# Substitutions in a nanobody against cytidine deaminase

The target, cytidine deaminase from an Acidobacteriota bacterium: MSNVPLLELKKLIARAYAPYSDFKVAVIIRDRNGKVANGVNVENASYGLTSCAERNAVFSFVANGLEKPAELFLYTETEAFTAPCGACRQVLMEFDPNLPIVMINRDGEEKRVGIRELVPMPFGPEDLDDAK

The starting nanobody: QVQLQESGGGLVQAGGSLRLSCAASGSIISKYNVGWYRQAPGKLRELVAAIFSDGRTIYADSVKGRFTISRDNAKNTVYLQMNSLKAEDTAVYYCNASRMIGGYVVFYWGQGTQVTVSS

Modelled complex:
């Protein structure tokens, strides 16, 4: 039975502030004690001031005194899975370079990756043949 | 501890209707986000419909216009009205209640009820 807080993510994503892109993201981080913190993206007309859901969740995680993150759930209402962007990946690596990332699409399908797997790598021949 | 009991499943002809019930005990169901999920043999469990604690509802594209989720607070029960049933709707249907409380997400699952749609 999946441990993903899907209904909570679907409820949370409605709070995202994305009037410029209409691309909403919701994140829940669970610590090793089961405590959670959450975040949604908050856009700004000056896109350099836009704050991603992952970063906002980390801020909440720290501010609420949670320790030792165990899983990060990243939800988008898209068919494709959405990975953290490079800046947000760097913020997450500061916390735990081995943090499991569970990406969830609009249908509730899951893709579990480690944060290291999210770096686009220069291609080798076998990577080119297996890219999907 | 919340306990969920599904009922209302059965065998029905294509085009027919069924109403599933998810009766809750041990807590007030309106405090929870409640979802109906289904799982056909060999397939992953999928969310069909949900009603949030604030009353908002969502539906999977495959059931929009045919299924309606509702909540009766006096009976502490969430319903799934299923109309215009198709063979593709054949599955075990599960009720799930979840909420964030005290900084935790808690989940409760029912044991499921079989819906079989014959053509």
């Amino acid at each position: 039975m999946s441990n993903v807080p899907l209904l909570e993510l679907k409820k949370l994503i409605a709070r995202a502030y994305a009037p410029y892109s209409d691309f909403k993201v919701a994140v829940i981080i669970r610590d090793r004690n089961g405590k959670v913190a959450n975040g949604v993206n908050v856009e700004n007309a000056s896109y350099g001031l836009t704050s991603c859901a992952e970063r906002n969740a980390v801020f909440s995680f720290v501010a609420n005194g949670l320790e030792k993150p165990a899983e990060l759930f990243l939800y988008t209402e898209t068919e494709a899975f959405t990975a953290p962007c490079g800046a947000c990946r760097q913020v997450l690596m500061e916390f735990d370079p081995n943090l499991p990332i569970v990406m969830i699409n609009r249908d509730g399908e899951e893709k579990r990756v480690g944060i290291r797997e999210l770096v686009p790598m220069p291609f080798g021949p076998e990577d080119l043949d297996d890219a999907k | 501890q919340v306990q969920l009991q599904e009922s209302g499943g059965g065998l029905v002809q294509a085009g027919g209707s069924l109403r599933l019930s998810c009766a809750a005990s041990g807590s007030i169901i309106s405090k929870y986000n409640v979802g109906w999920y289904r799982q056909a043999p060999g397939k992953l469990r999928e969310l069909v419909a949900a009603i949030f604690s604030d009353g908002r509802t969502i539906y999977a594209d495959s059931v929009k216009g045919r299924f309606t989720i509702s909540r009766d607070n006096a009976k502490n029960t969430v319903y799934l009205q299923m109309n215009s049933l198709k063979a593709e709707d054949t599955a075990v249907y599960y009720c799930n209640a979840s909420r964030m409380i005290g900084g935790y997400v808690v989940f409760y699952w029912g044991q499921g009820t079989q819906v079989t749609v014959s053509s």

The site comprised the target's N-terminus, the helix carrying Leu6, Leu7, Glu8, Lys10 and Lys11, and a strand running through Gly34, Lys35 and Val36. The binder's framework Leu47 and CDR2 Phe52 lay against the helix, while its Asn33, Ser98 and Arg99 made hydrogen bonds to target Glu8. CDR3 reached across to the strand. Numbering is sequential along each chain and follows no antibody scheme. Every structure and binding effect described here was predicted by computation, not measured.

## 1. D54W/G103F/Y104F

D54W/G103F/Y104F was predicted to bind worse than the starting nanobody, which remained the incumbent. In CDR2, Trp54 leaned on target Lys11, which the aspartate had only grazed. In CDR3, Phe103 kept the main-chain bond to target Val36 and added contact with Lys35 and Asn64, while Phe104 sat much as the tyrosine had. However, binder Ser53 and Ser98 lost their hydrogen bonds to target Lys11 and Glu8, which may have outweighed the added packing.

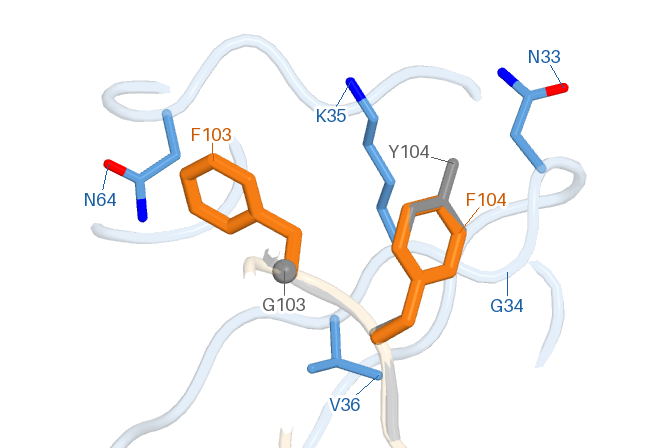
G103F/Y104F beside target Gly34, Lys35, Val36 and Asn64, with old side chains gray, new ones orange and target residues blue. Only one of the repeated predictions is pictured each time, with dashes for its possible hydrogen bonds; the text follows the consensus of the predictions, so the two can differ.

## 2. N33Q/R99Q/Y104L/V105P

N33Q/R99Q/Y104L/V105P was a far poorer predicted binder and could not be placed reliably on the target. In the incumbent, CDR1 Asn33 bonded to target Glu8, and CDR3 Val105 nestled among target Pro5, Glu8 and Val36. A longer amide could misplace that bond and proline could distort the loop, but neither effect was isolated.

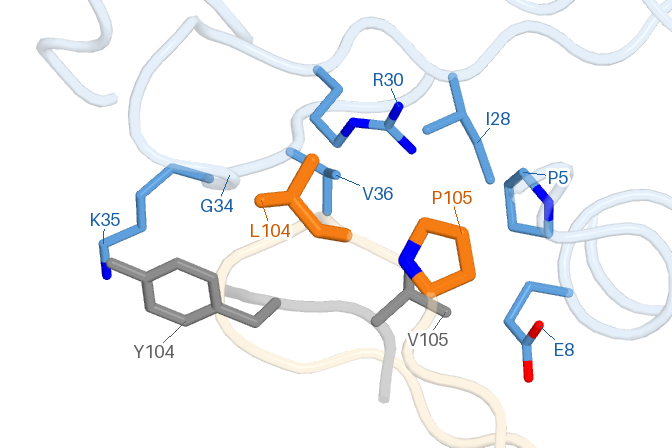
V105P/Y104L overlaid on the incumbent's pose, near target Pro5, Glu8, Lys35 and Val36.

## 3. M100Y

On its own, M100Y made predicted binding worse. This CDR3 methionine had rested against target Val36. Tyrosine kept that contact and reached Glu8 too, and binder Ala50 came against target Leu7. These contacts do not explain the decline.

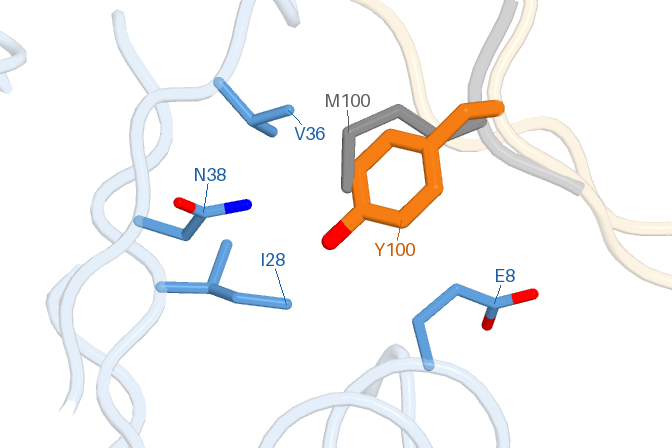
M100Y with target Glu8, Ile28, Val36 and Asn38.

## 4. F52Y/M100R/G103L

With F52Y/M100R/G103L, the nanobody was predicted to bind far worse, and no dependable complex emerged. Arginine put a charge where binder Met100 had met the nonpolar target Val36, and leucine added bulk where binder Gly103 approached the strand. Either could have been disruptive, as could the new hydroxyl facing the helix.

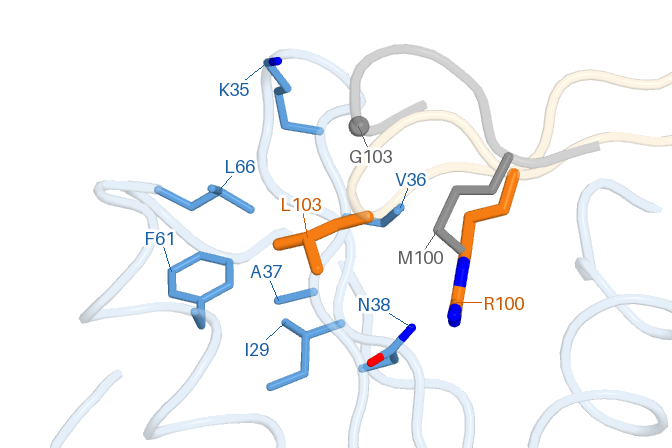
G103L/M100R superposed on the incumbent's pose, beside target Lys35, Val36, Asn38 and Phe61.

## 5. N33K/G35Y/S98R/Y104Q

N33K/G35Y/S98R/Y104Q gave a much poorer predicted binder, with no trustworthy placement. Lysine and arginine might seem natural partners for target Glu8, but they replaced the short binder residues Asn33 and Ser98, which already bonded to it. Crowding is a plausible cause, especially with tyrosine replacing binder Gly35 close to target Leu7.

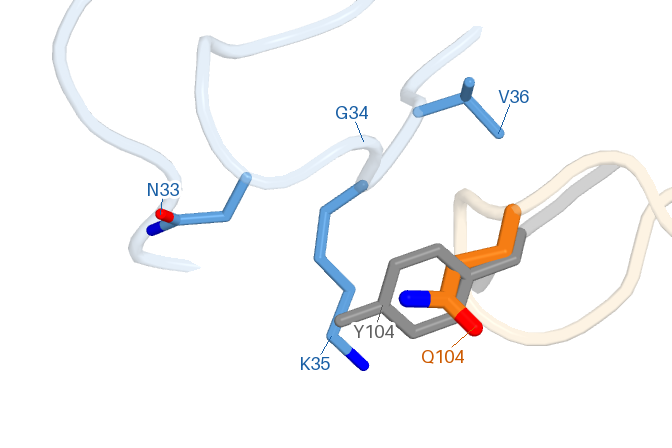
Y104Q set into the incumbent's pose, alongside target Asn33, Gly34, Lys35 and Val36.

## 6. N33K/S53E/R56D

Predicted binding was far worse for N33K/S53E/R56D, whose position on the target was unresolved. Binder Ser53 had bonded to target Lys11 and binder Arg56 had brushed it, so acids there looked electrostatically reasonable. Any benefit may have been masked by losing binder Asn33, with its fit against target Leu7 and Glu8.

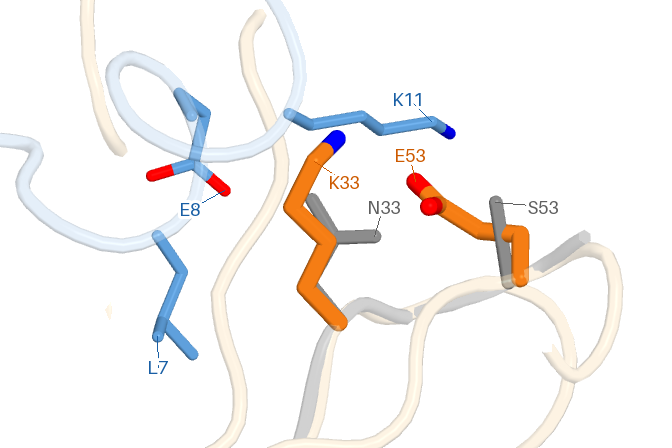
N33K/S53E overlaid on the incumbent's pose, with target Leu7, Glu8 and Lys11.

## 7. F52Y/S53T/G103L

F52Y/S53T/G103L was predicted to bind much worse and yielded no reliable arrangement. The CDR2 substitutions were chemically modest, but they altered the ring covering target Leu7, Lys10 and Lys11 and the serine bonded to Lys11. Design 4 also contained F52Y/G103L, casting suspicion on that pair without separating its members.

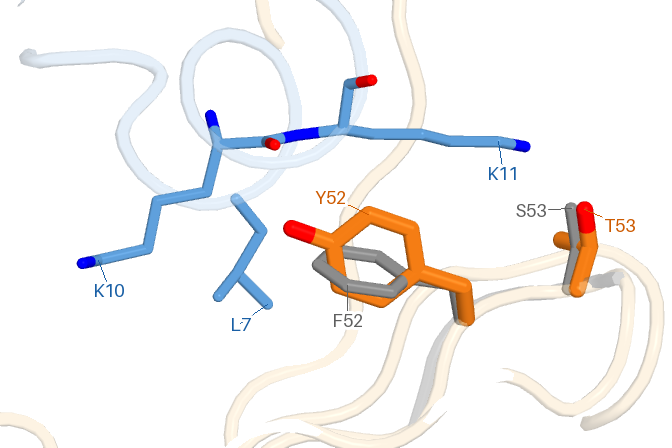
F52Y/S53T placed in the incumbent's pose, against target Leu7, Lys10 and Lys11.

## 8. I58Q/M100W/Y104N/F107K

The combination I58Q/M100W/Y104N/F107K was a far poorer predicted binder, and its contacts could not be assigned. Binder Phe107 had covered target Val4 and Pro5, a nonpolar patch unlikely to welcome lysine, and tryptophan may have been too large beside target Val36. The individual effects remained unknown.

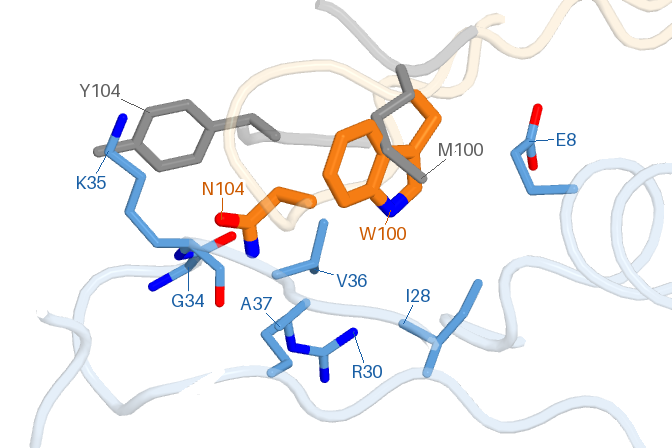
Y104N/M100W superposed on the incumbent's pose, near target Glu8, Ile28, Lys35 and Val36.

## 9. M100L/I101V/G103R/V105I

M100L/I101V/G103R/V105I left predicted binding far worse, with the docking uncertain. Most of these CDR3 substitutions traded one hydrophobic residue for another, and binder Ile101 had no persistent target contact. The sharpest change was arginine for the glycine whose backbone bonded to target Val36, making it a reasonable but unproven suspect.

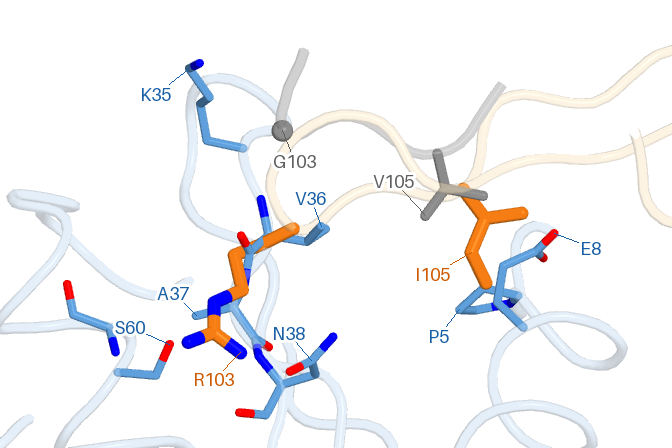
G103R/V105I mapped onto the incumbent's pose, among target Pro5, Glu8, Lys35, Val36 and Phe61.

## 10. I58E

I58E was predicted to bind better and became the incumbent. This CDR2 isoleucine had simply rested against target Lys10, whereas glutamate formed a salt bridge with it. The carboxylate also came near target Glu77, but pairing with the lysine apparently outweighed that repulsion.

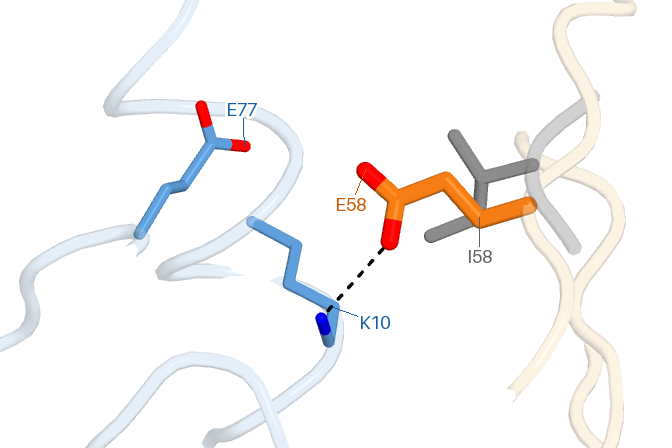
I58E with target Lys10 and Glu77.

## 11. R99N

Adding R99N left predicted binding about the same, and it was not carried forward. Asparagine preserved the backbone hydrogen bond between this CDR3 position and target Glu8, suggesting that the arginine's length and charge contributed little.

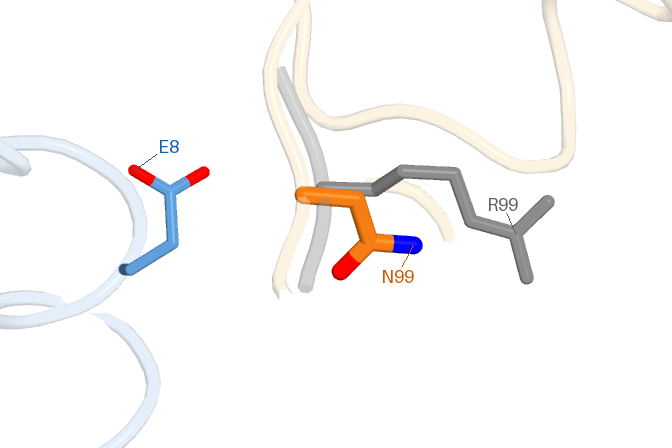
R99N beside target Glu8.

## 12. F52Y

F52Y alone produced a poorer predicted binder than the incumbent. The ring still covered target Leu7, Lys10 and Lys11, and binder Glu58 and Met100 gained packing against target Lys10 and Asn38, respectively. No lost contact accounts for the result, although partly burying a hydroxyl could carry a cost.

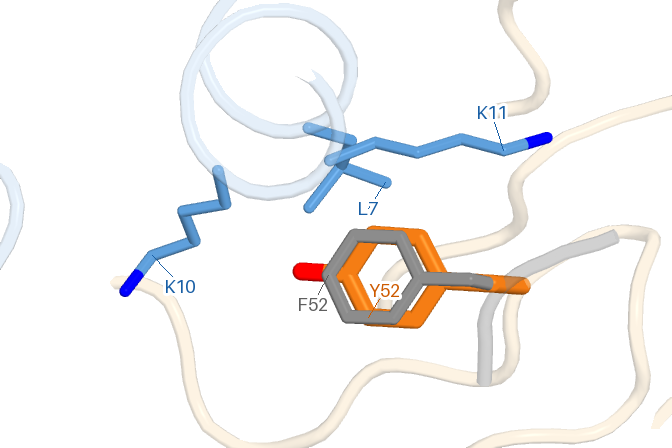
F52Y against target Leu7, Lys10 and Lys11.

## 13. F52Q/M100I/Y104W

For F52Q/M100I/Y104W, binding was predicted to be far worse, and no convincing complex was found. Glutamine removed the binder's aromatic cover over target Leu7 and the neighbouring lysines, while the other substitutions reshaped the surface facing the target strand. Both parts of the interface may have suffered.

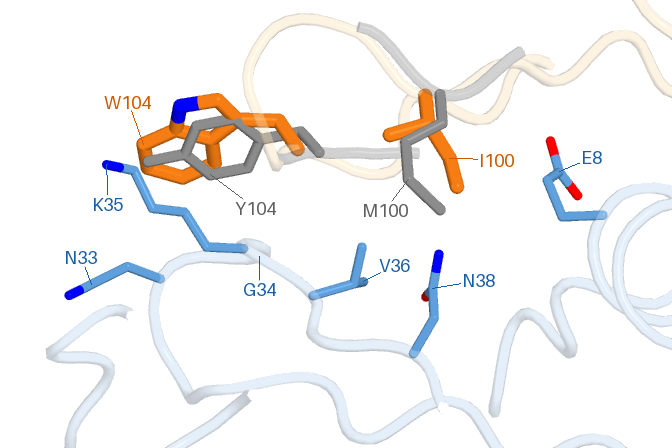
Y104W/M100I overlaid on the incumbent's pose, near target Glu8, Gly34, Lys35 and Val36.

## 14. V34L/E58Y/S98Y

V34L/E58Y/S98Y was a much poorer predicted binder and docked differently. Binder Tyr58 met target Leu128 in place of the Lys10 salt bridge. Binder Tyr98 lay against target Met121, Pro122 and Phe123, bonding to the Pro122 backbone, and CDR1 Leu34 had no lasting contact. Replacing the partners of target Lys10 and Glu8 with large rings probably made the original site less favorable.

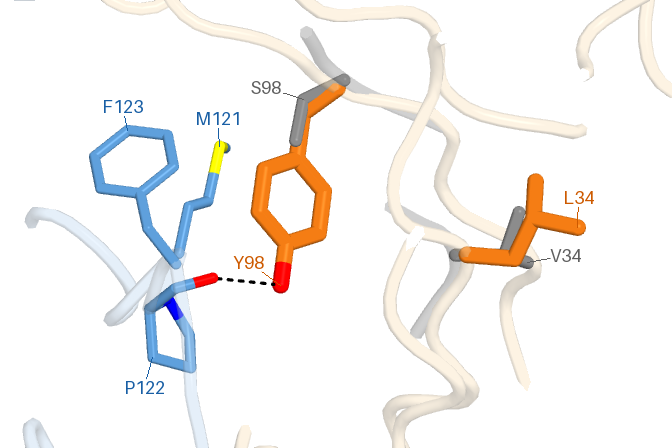
S98Y/V34L with target Met121, Pro122 and Phe123, the incumbent superposed on the new pose.

## 15. R99N/G103S/Y104N

R99N/G103S/Y104N was a better predicted binder and became the incumbent, retaining I58E. Binder Ser103 kept the main-chain bond to target Val36 and added contact with Lys35, while binder Asn104 hydrogen-bonded to that lysine where tyrosine had only packed. Elsewhere, binder Met100 reached target Ile28 and binder Trp109 bonded to target Asn3, though binder Val105 drew away from target Pro5 and Glu8. Since R99N alone had been neutral, the small polar residues at 103 and 104 are the likelier source of the gain.

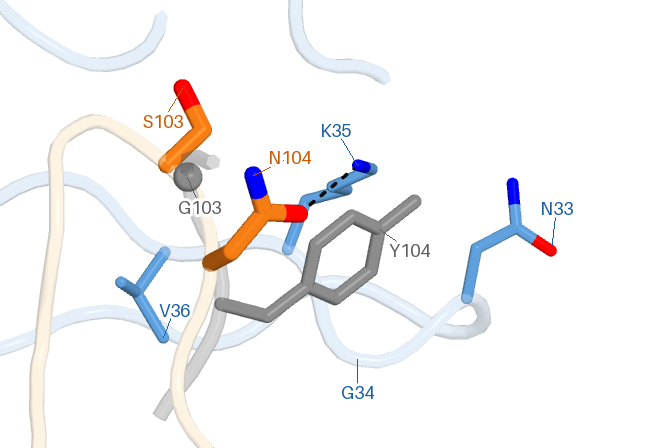
Y104N/G103S alongside target Asn33, Gly34, Lys35 and Val36.

## 16. R56S/M100Y/V105I/F107L

With R56S/M100Y/V105I/F107L, the nanobody was predicted to bind better, and all four substitutions were kept. Binder Ile105 touched target Pro5, Glu8, Ile28 and Val36, where valine had reached only Val36. Binder Tyr100 gave up target Ile28 but bonded to Asn38. The binder's Leu107 kept target Asn3 while releasing Val4 and Pro5, and its Ser56 lacked even the arginine's glancing contacts.

Binder Asp54 gained a salt bridge to target Lys11, and framework Tyr37 and Leu44 met target Leu6 and Glu109. Meanwhile, binder Ser53, Asn104 and Trp109 lost their bonds to target Lys11, Lys35 and Asn3. M100Y had been unfavorable alone, so either its new surroundings suited it or the other substitutions compensated.

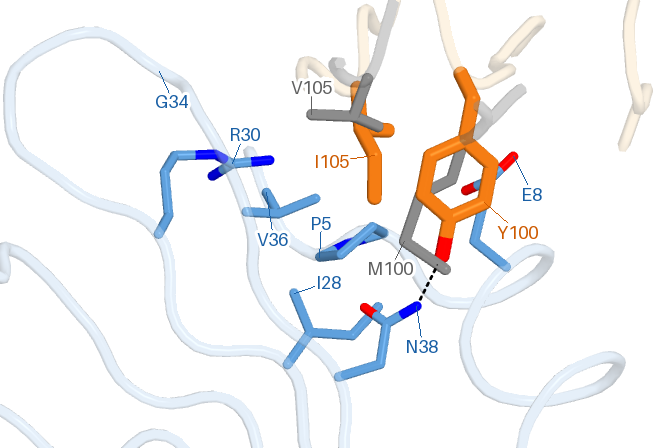
M100Y/V105I among target Pro5, Glu8, Ile28, Val36 and Asn38.

## 17. N33S/N99Q/N104Y

N33S/N99Q/N104Y was predicted to bind far worse and had no well-defined placement. Serine may have been too short to reproduce binder Asn33's bond to target Glu8. Restoring tyrosine at 104 also removed an asparagine that, in the incumbent, bonded to the backbone of target Asn33 and Gly34. A contribution from N99Q could not be excluded.

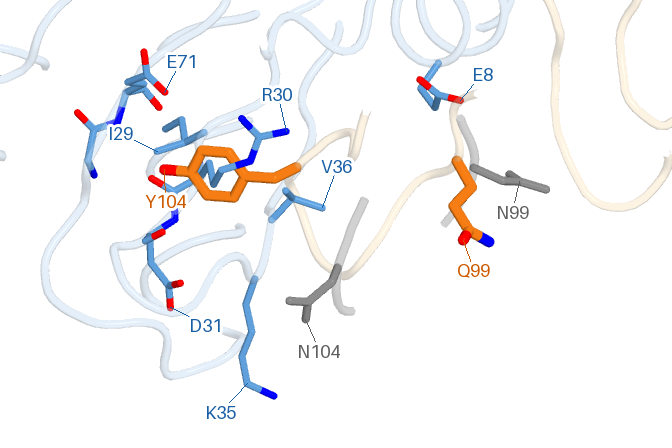
N104Y/N99Q set into the incumbent's pose, near target Glu8, Arg30, Lys35 and Val36.

## What the target wants from a binder

Design 16 was the best overall, predicted to bind far better than the start and with a confidently modelled interface. It carried R56S/I58E/R99N/M100Y/G103S/Y104N/V105I/F107L.

Its sequence: QVQLQESGGGLVQAGGSLRLSCAASGSIISKYNVGWYRQAPGKLRELVAAIFSDGSTEYADSVKGRFTISRDNAKNTVYLQMNSLKAEDTAVYYCNASNYIGSNIVLYWGQGTQVTVSS

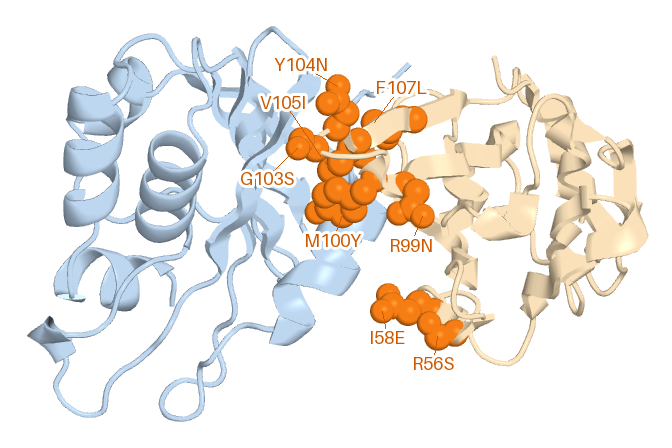
The final complex, with the target pale blue, the binder pale orange and side chains that differ from the start as orange spheres.

Along the target helix, the predictions favored nonpolar cover for Leu6 and Leu7, supplied by binder residues including Leu47 and Phe52, with acidic partners for the lysines. Binder Glu58 opposite target Lys10 was the only gain traced to a single substitution, and binder Asp54 paired with target Lys11 in the final model. Around target Glu8, they favored keeping the binder's short, polar Asn33 and Ser98. Every design replacing either was predicted to bind far worse, though each also carried other substitutions.

Along the target strand, the favored CDR3 had a small residue at 103 bonded through its backbone to target Val36, asparagine at 104, and a branched hydrophobic residue at 105 lying between target Pro5, Ile28 and Val36. Binder position 99 accepted arginine or asparagine, while tyrosine at 100 belonged to an improved design only in combination.

The predictions argued against replacing binder Phe52, even with tyrosine. On the weaker evidence of combined substitutions, they also disfavored bulky residues at binder position 103 and long side chains at 33 and 98, next to target Glu8.